Q: The target is the Bsl6731 protein from Brevundimonas, possibly just one domain of it: MSDALPDRLSVDPDSPFHNAELLARGVGIRFKGEEKTNVEEYCVSEGWVRLAVGNRVDRRGKALTVKLQGPVEPFIKGE

The starting binder is an antibody Fv, numbered sequentially along each chain: VH: QVQLQQPGAELVKPGASVKLSCKASGYTSIYSDMNWVKQRPGQGLEWIGNIFLYNGGINYNERFKSKATLTVDTSSSTAYMQLSSLTSDDSAVYYCAREELFPDIIYYWGQGTLVTVSA VL: EIVMTQAAPSVPVTPGESVSISCRSSKSVKRSSLYSDLYWFLQRPGQSPQLLIYRASDRASGVPDRFSGSGSGTAFTLRISRVEAEDVGVYYCLQSLVGTSTFGAGTKLELK

This is the structural model for those sequences.
């Protein structure tokens, strides 16, 4: 029986959608049926992910990301 | 799809400087780095530094900050690395390597330039 | 400053065997709870390096699935199943966490 993950989750500690306890359990993301390892934030109901551009940051020092639309399926790794 | 052209060899004298070029051809995106890597004969790889083409940001390995200067000329799609105050320890192959960062990581490598520092 | 350690300088192998190559970092190279900024490269004799693995476990385009990466944080492993003669060369790990990168010293895979 898999645990339910939130509709929206961010790795950014300054985000209102951050959840350190869940992230510590090991969260995986499938986007359009493929596992993506560079996900910085997702939203299932709105159908998007923000993918990191390498290790680069924007002007605010946050991860530089590109937002992509499509089906999102989060899961807990190892379960 | 991306090709990086480097001169095959440079012969230089101690105390001089040399400016190595790396010309990119083929499709590239702004979400990319140009990296420089040193390899002495029979030795491992040493990362020198890079330039992030999106914003021109430059990072150097601390060991190379006073030795190497990285630049790019976007109009000619050419990256440069200048090595100053050459000694025999600078004799090595120098690779340029282009890293595409999005959506997946792709690396393209030049064939390397053999720099020989000899009196 | 992050030091990358590959404890084995060489590993002898017979074709058809499986081998593992280890890499450790002096500090965590975990960018987020989702991945680590860890690369594996192969340099075959007389050639430029070639990317095998990025983000610790993502296989680069065109790399056979007998190459796999694992690990997180500070300890990483490259596994090569059913080694072939063309796999001979030196394997390097690279960390790229915070804008600067560091190679390990390399592990040479040699035919026995």
């Amino acid at each position: 029986m898999s645990d339910a993950l939130p509709d929206r989750l961010s790795v950014d500690p300054d985000s209102p959608f951050h959840n350190a306890e869940l992230l510590a359990r090991g969260v995986g993301i499938r986007f359009k049926g493929e596992e993506k390892t560079n996900v910085e934030e997702y939203c299932v109901s709105e159908g998007w992910v923000r993918l990191a551009v390498g290790n680069r940051v924007d002007r605010r020092g946050k991860a530089l990301t590109v937002k992509l639309q499509g089906p999102v399926e989060p899961f807990i790794k190892g379960e | 799809q991306v090709q990086l052209q480097q001169p095959g060899a440079e012969l230089v004298k101690p105390g001089a400087s040399v400016k190595l070029s790396c010309k990119a051809s083929g499709y590239t995106s702004i979400y990319s780095d140009m990296n420089w890597v040193k390899q002495r004969p029979g030795q491992g790889l040493e990362w020198i530094g890079n330039i992030f083409l999106y914003n021109g940001g430059i990072n150097y390995n601390e060991r190379f900050k006073s030795k190497a200067t990285l630049t790019v000329d976007t109009s000619s799609s050419t990256a440069y690395m200048q090595l100053s105050s050459l000694t025999s320890d600078d004799s090595a192959v120098y690779y340029c390597a282009r890293e595409e960062l999005f959506p997946d990581i792709i690396y393209y490598w030049g064939q390397g330039t053999l720099v020989t520092v000899s009196a | 400053e992050i030091v990358m350690t590959q404890a084995a300088p060489s590993v002898p192998v017979t074709p058809g065997e499986s081998v593992s190559i280890s890499c450790r970092s002096s500090k965590s190279v975990k960018r987020s709870s989702l991945y680590s900024d860890l690369y594996w490269f192969l340099q075959r004799p007389g050639q430029s390096p070639q990317l095998l693995i990025y983000r610790a476990s993502d296989r680069a385009s065109g790399v056979p699935d007998r190459f796999s990466g694992s690990g997180s944080g500070t300890a990483f492993t490259l596994r090569i199943s059913r080694v072939e003669a063309e796999d001979v060369g030196v394997y390097y790990c690279l960390q790229s966490l915070v804008g600067t990168s560091t190679f390990g010293a390399g592990t040479k895979l040699e035919l026995k």

How does it sit?

A: Every structure and binding outcome here is computed, not measured. Heavy-chain Y31, F52, Y54, L101 and F102 cover a hydrophobic strand-and-loop surface around target L51, V53, L64 and V66, while heavy-chain D33 forms a salt bridge with target R56. Light-chain L34 lies against target V11, V27 and V39, and other light-chain residues meet the polar T37, N38, E40 and N55. Each design is compared with the reference, the best so far.

Q: What does light-chain Y35F do?

A: It is predicted to be harmless. Without its hydroxyl, this CDR-L1 ring still touches target N38 but leaves T37, and light-chain R31 loses its salt bridge with target E40. The hydroxyl seems dispensable, and the reference stays.

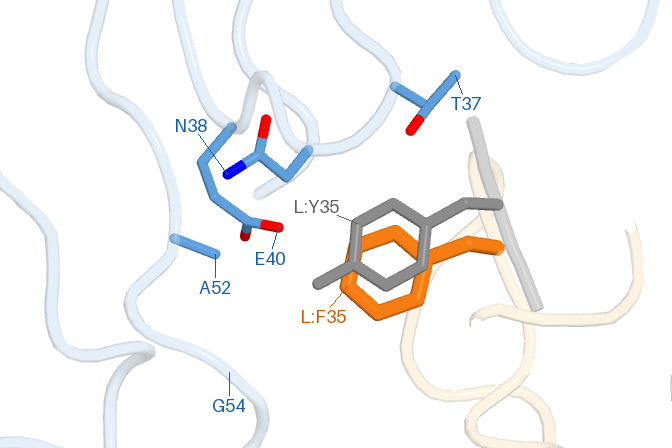
Light-chain Y35F near target T37, N38 and E40, with the old side chain gray, the new one orange and target residues blue. Only one of the repeated predictions is pictured each time, with dashes for its possible hydrogen bonds; a bond that most other predictions lack is treated as absent in the text.

Q: And heavy-chain N50S with light-chain S96T?

A: Predicted affinity holds steady, so neither is kept. Heavy-chain position 50 in CDR-H2 only grazes target R56 either way. In CDR-L3, threonine keeps serine's backbone hydrogen bond to target N55 but loses the side-chain one. The light-chain R31 bridge to target E40 also goes.

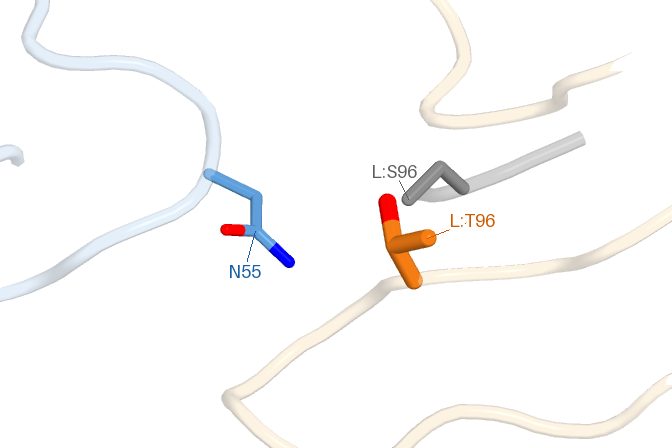
Light-chain S96T beside target N55.

Q: What about light-chain A56V?

A: The prediction is essentially unchanged, as is the reference. Neither alanine nor valine at this CDR-L2 position makes lasting contact with the target.

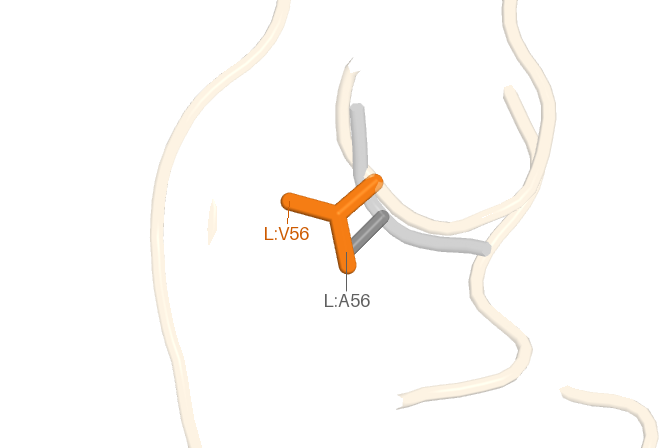
Light-chain A56V, with no target residue close enough to draw.

Q: How does heavy-chain F52W fare?

A: It is predicted to be very harmful. The CDR-H2 phenylalanine rests against target R56 and L64. Tryptophan may be too bulky there, but its complex cannot be modelled reliably, so the cause is uncertain.

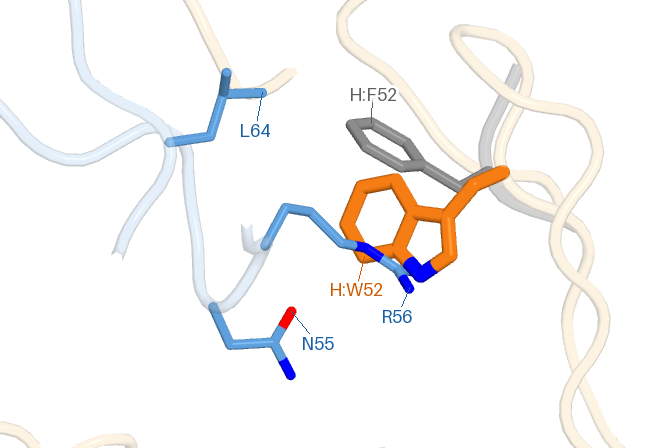
Heavy-chain F52W laid onto the earlier design's pose, near target N55, R56 and L64.

Q: What happens with heavy-chain I105P?

A: The modelled interface improves, and this becomes the reference. The CDR-H3 isoleucine only brushes target G54, and proline has no steady contact. Light-chain R55 gains hydrogen bonds to target T37 and N38. Meanwhile heavy-chain Y54 leaves target L64, heavy-chain L101 loses its backbone hydrogen bond to target G54, and the light-chain R31 bridge to E40 disappears. Proline restricts the backbone, so it may act by shaping the loop.

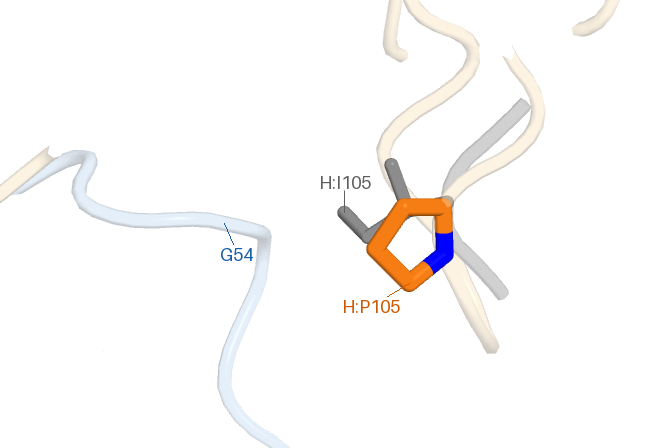
Heavy-chain I105P near target G54.

Q: And light-chain Y35H?

A: It comes out level in the prediction and is not kept. In the current reference, tyrosine touches target T37 and N38 and hydrogen-bonds to E40; histidine instead bonds to the T37 backbone, perhaps compensating. Also lost are hydrogen bonds from heavy-chain N50 to target R56 and light-chain R55 to target N38, and a salt bridge from heavy-chain D104 to target K36.

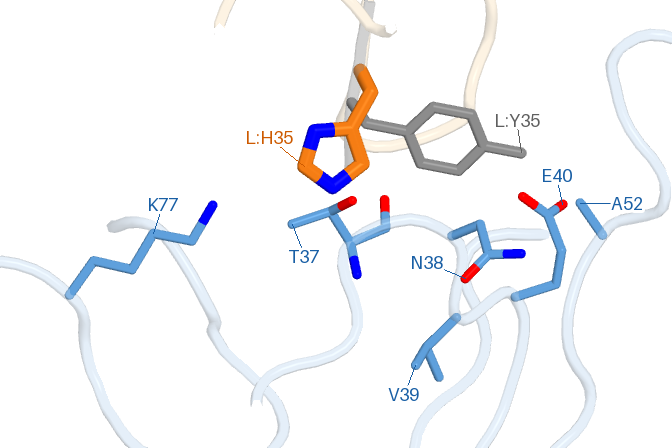
Light-chain Y35H near target T37, N38 and E40.

Q: What comes of heavy-chain G57H/D104W?

A: Predicted affinity falls sharply. In CDR-H3, tryptophan cannot make aspartate's salt bridge and merely skims target K36. In CDR-H2, histidine loses glycine's faint contact with target R56. Hydrogen bonds from heavy-chain N50 to R56 and the light-chain S96 side chain to target N55 also vanish. Either replacement could be responsible.

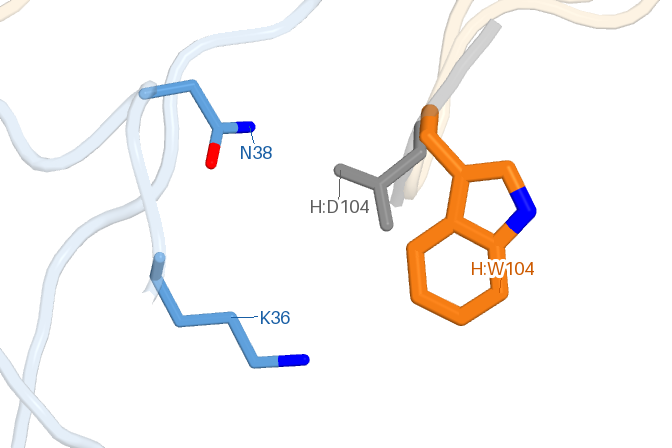
Heavy-chain D104W near target K36 and N38.

Q: How about light-chain S96V?

A: It is predicted to diminish binding greatly. Serine hydrogen-bonds to target N55 through both backbone and side chain; valine yields no dependable model of the complex. Similarly shaped threonine was tolerated in an earlier paired design without the side-chain bond, so the problem may be a wholly nonpolar group in a polar spot.

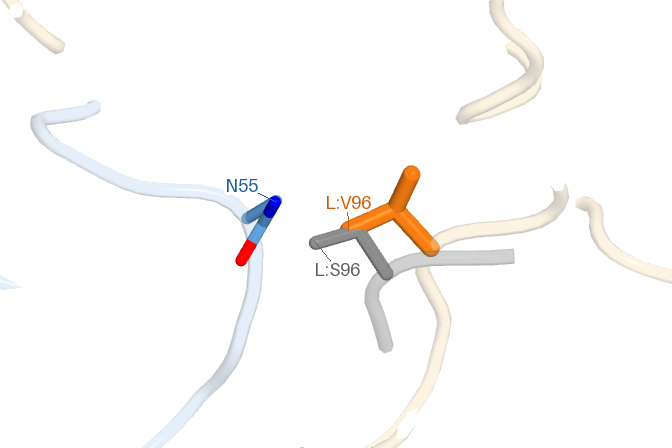
Light-chain S96V beside target N55.

Q: What does heavy-chain F102G do?

A: It comes out far behind in the prediction. The CDR-H3 ring covers target L51, V53 and V66, and with glycine the binder cannot be placed with confidence. Removing the ring probably leaves that hydrophobic patch uncovered and may loosen the loop.

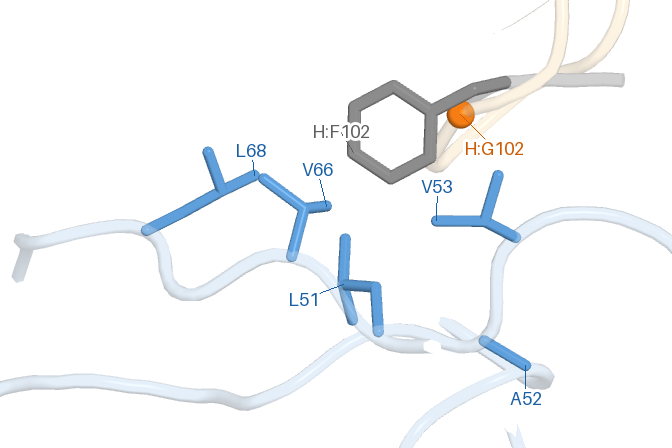
Heavy-chain F102G near target L51, V53, V66 and L68.

Q: And heavy-chain D33E?

A: It is predicted to be harmless, and the reference stands. The longer CDR-H1 acid keeps the salt bridge with target R56 and also lies against it, while light-chain S33 gains contact with target L23. Either length appears to serve.

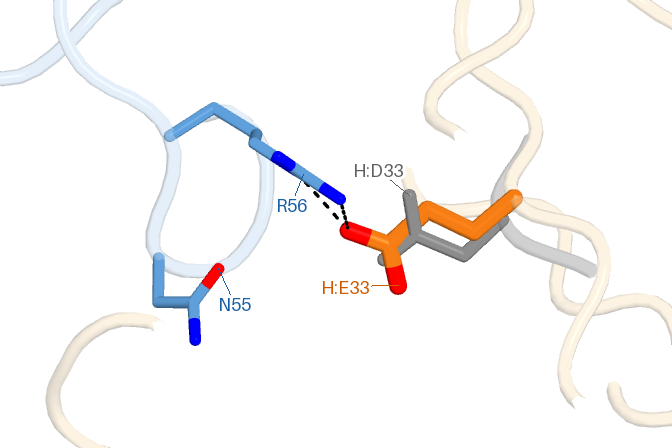
Heavy-chain D33E near target N55 and R56.

Q: What about heavy-chain Y31L with light-chain G99Q?

A: The pair is predicted to boost binding, and both enter the reference. In CDR-H1, leucine keeps tyrosine's contact with target V53 but gives up V66. In CDR-L3, glutamine only grazes target N55, as glycine does. Light-chain S33 gains contact with target L23. These contacts do not clearly explain the gain, and neither replacement can be credited alone.

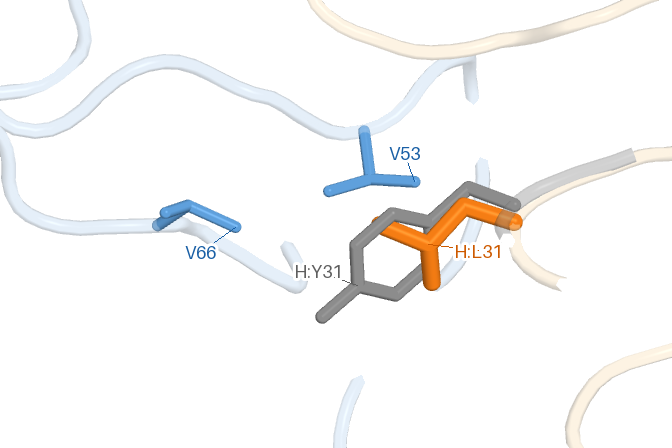
Heavy-chain Y31L near target V53 and V66.

Q: How does heavy-chain F102I with light-chain S33H fare?

A: The modelled interface deteriorates. Isoleucine still meets target L51, V53 and V66 but misses L68, which phenylalanine reaches in this reference. In CDR-L1, histidine makes less contact with target L23 than serine does. Light-chain L34 leaves target V27, while heavy-chain F52 picks up target V53. The two replacements' effects cannot be separated.

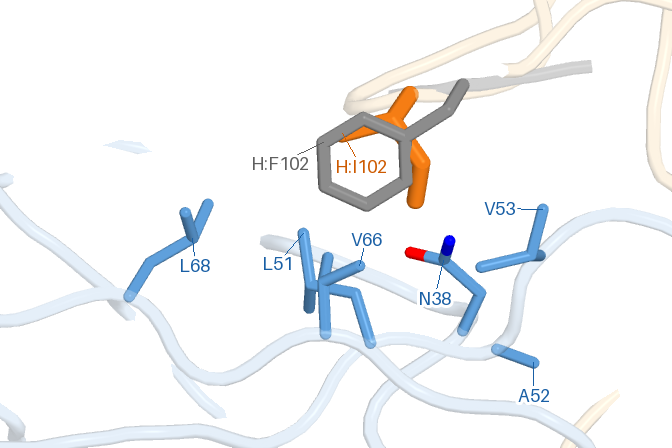
Heavy-chain F102I near target L51, V53, V66 and L68.

Q: And heavy-chain F102M?

A: Predicted affinity falls. Methionine likewise covers target L51, V53 and V66 but not L68. Heavy-chain L101 loses contact with target G54, although heavy-chain F52 gains V53. Hydrophobicity alone seems insufficient; a broad, rigid ring probably fits this patch better.

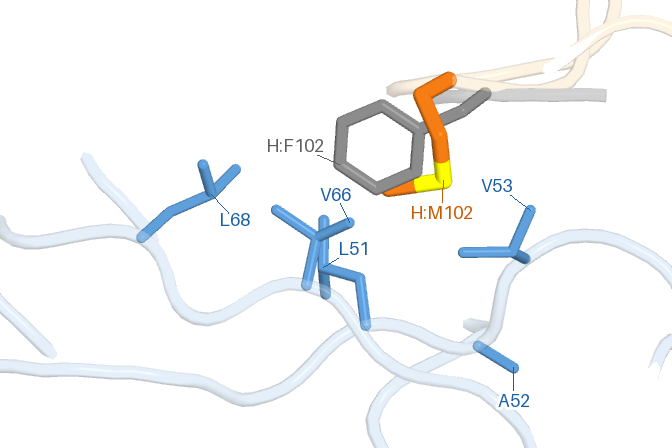
Heavy-chain F102M near target L51, V53, V66 and L68.

Q: What happens with light-chain L34Y?

A: It is predicted to be very harmful. The CDR-L1 leucine nestles among target V11, V27 and V39; tyrosine keeps V27 but trades the others for L23. The heavy-chain D104 bridge to target K36 and the light-chain R55 hydrogen bond to target N38 are lost. The larger, more polar side chain probably fits poorly among these valines.

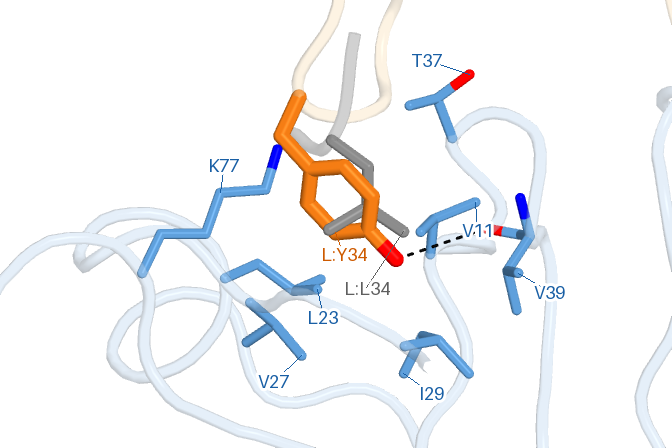
Light-chain L34Y near target V11, L23, V27 and V39.

Q: What does light-chain Y35R do?

A: It comes out ahead in the prediction and becomes the reference. Tyrosine lies against target T37 and N38, whereas arginine forms a salt bridge with E40 and a hydrogen bond to the G54 backbone. Light-chain L34 trades target V39 for L23, heavy-chain F102 leaves target L68, and light-chain R55 loses its hydrogen bond to N38. Since phenylalanine and histidine made little difference, arginine's charge and reach are the likely advantage.

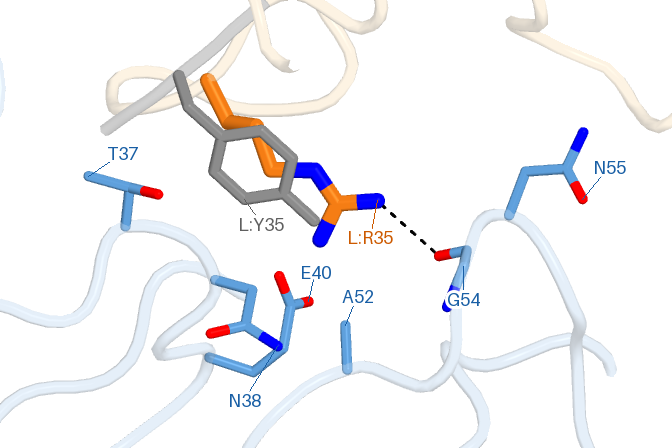
Light-chain Y35R near target T37, N38, E40 and G54.

Q: Which design is best overall?

A: The one carrying heavy-chain Y31L/I105P and light-chain Y35R/G99Q, which is far ahead of the start in the prediction and has a confidently modelled interface: VH: QVQLQQPGAELVKPGASVKLSCKASGYTSILSDMNWVKQRPGQGLEWIGNIFLYNGGINYNERFKSKATLTVDTSSSTAYMQLSSLTSDDSAVYYCAREELFPDPIYYWGQGTLVTVSA VL: EIVMTQAAPSVPVTPGESVSISCRSSKSVKRSSLRSDLYWFLQRPGQSPQLLIYRASDRASGVPDRFSGSGSGTAFTLRISRVEAEDVGVYYCLQSLVQTSTFGAGTKLELK

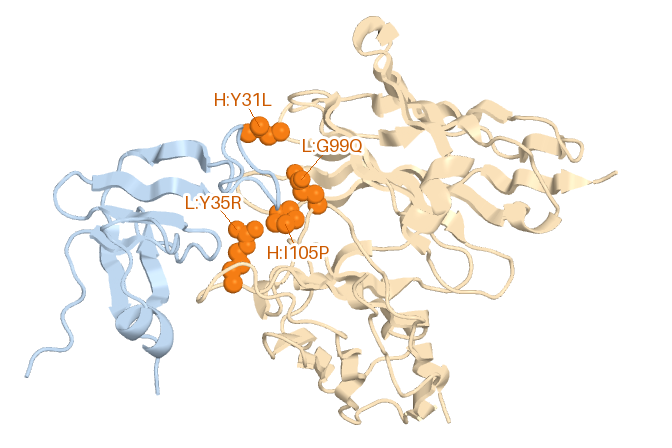
The whole final complex, with the target pale blue, the binder pale orange and side chains that differ from the start as orange spheres.

Q: What does this target want from a binder?

A: The predictions favor close-fitting hydrophobic side chains: heavy-chain F102 on target L51, V53 and V66, heavy-chain F52 on target R56 and L64, and light-chain L34 by target V11 and V27. Around these, they favor arginine at light-chain 35 for target E40, a small hydroxyl-bearing residue at light-chain 96 for target N55, and either acid at heavy-chain 33 for target R56. Proline at heavy-chain 105 appears to help indirectly, while heavy-chain L31 and light-chain Q99 are supported only as a pair.

They disfavor larger rings at heavy-chain 52 and light-chain 34, glycine or methionine at heavy-chain 102, and valine at light-chain 96. Heavy-chain G57H/D104W and heavy-chain F102I with light-chain S33H are disfavored as combinations.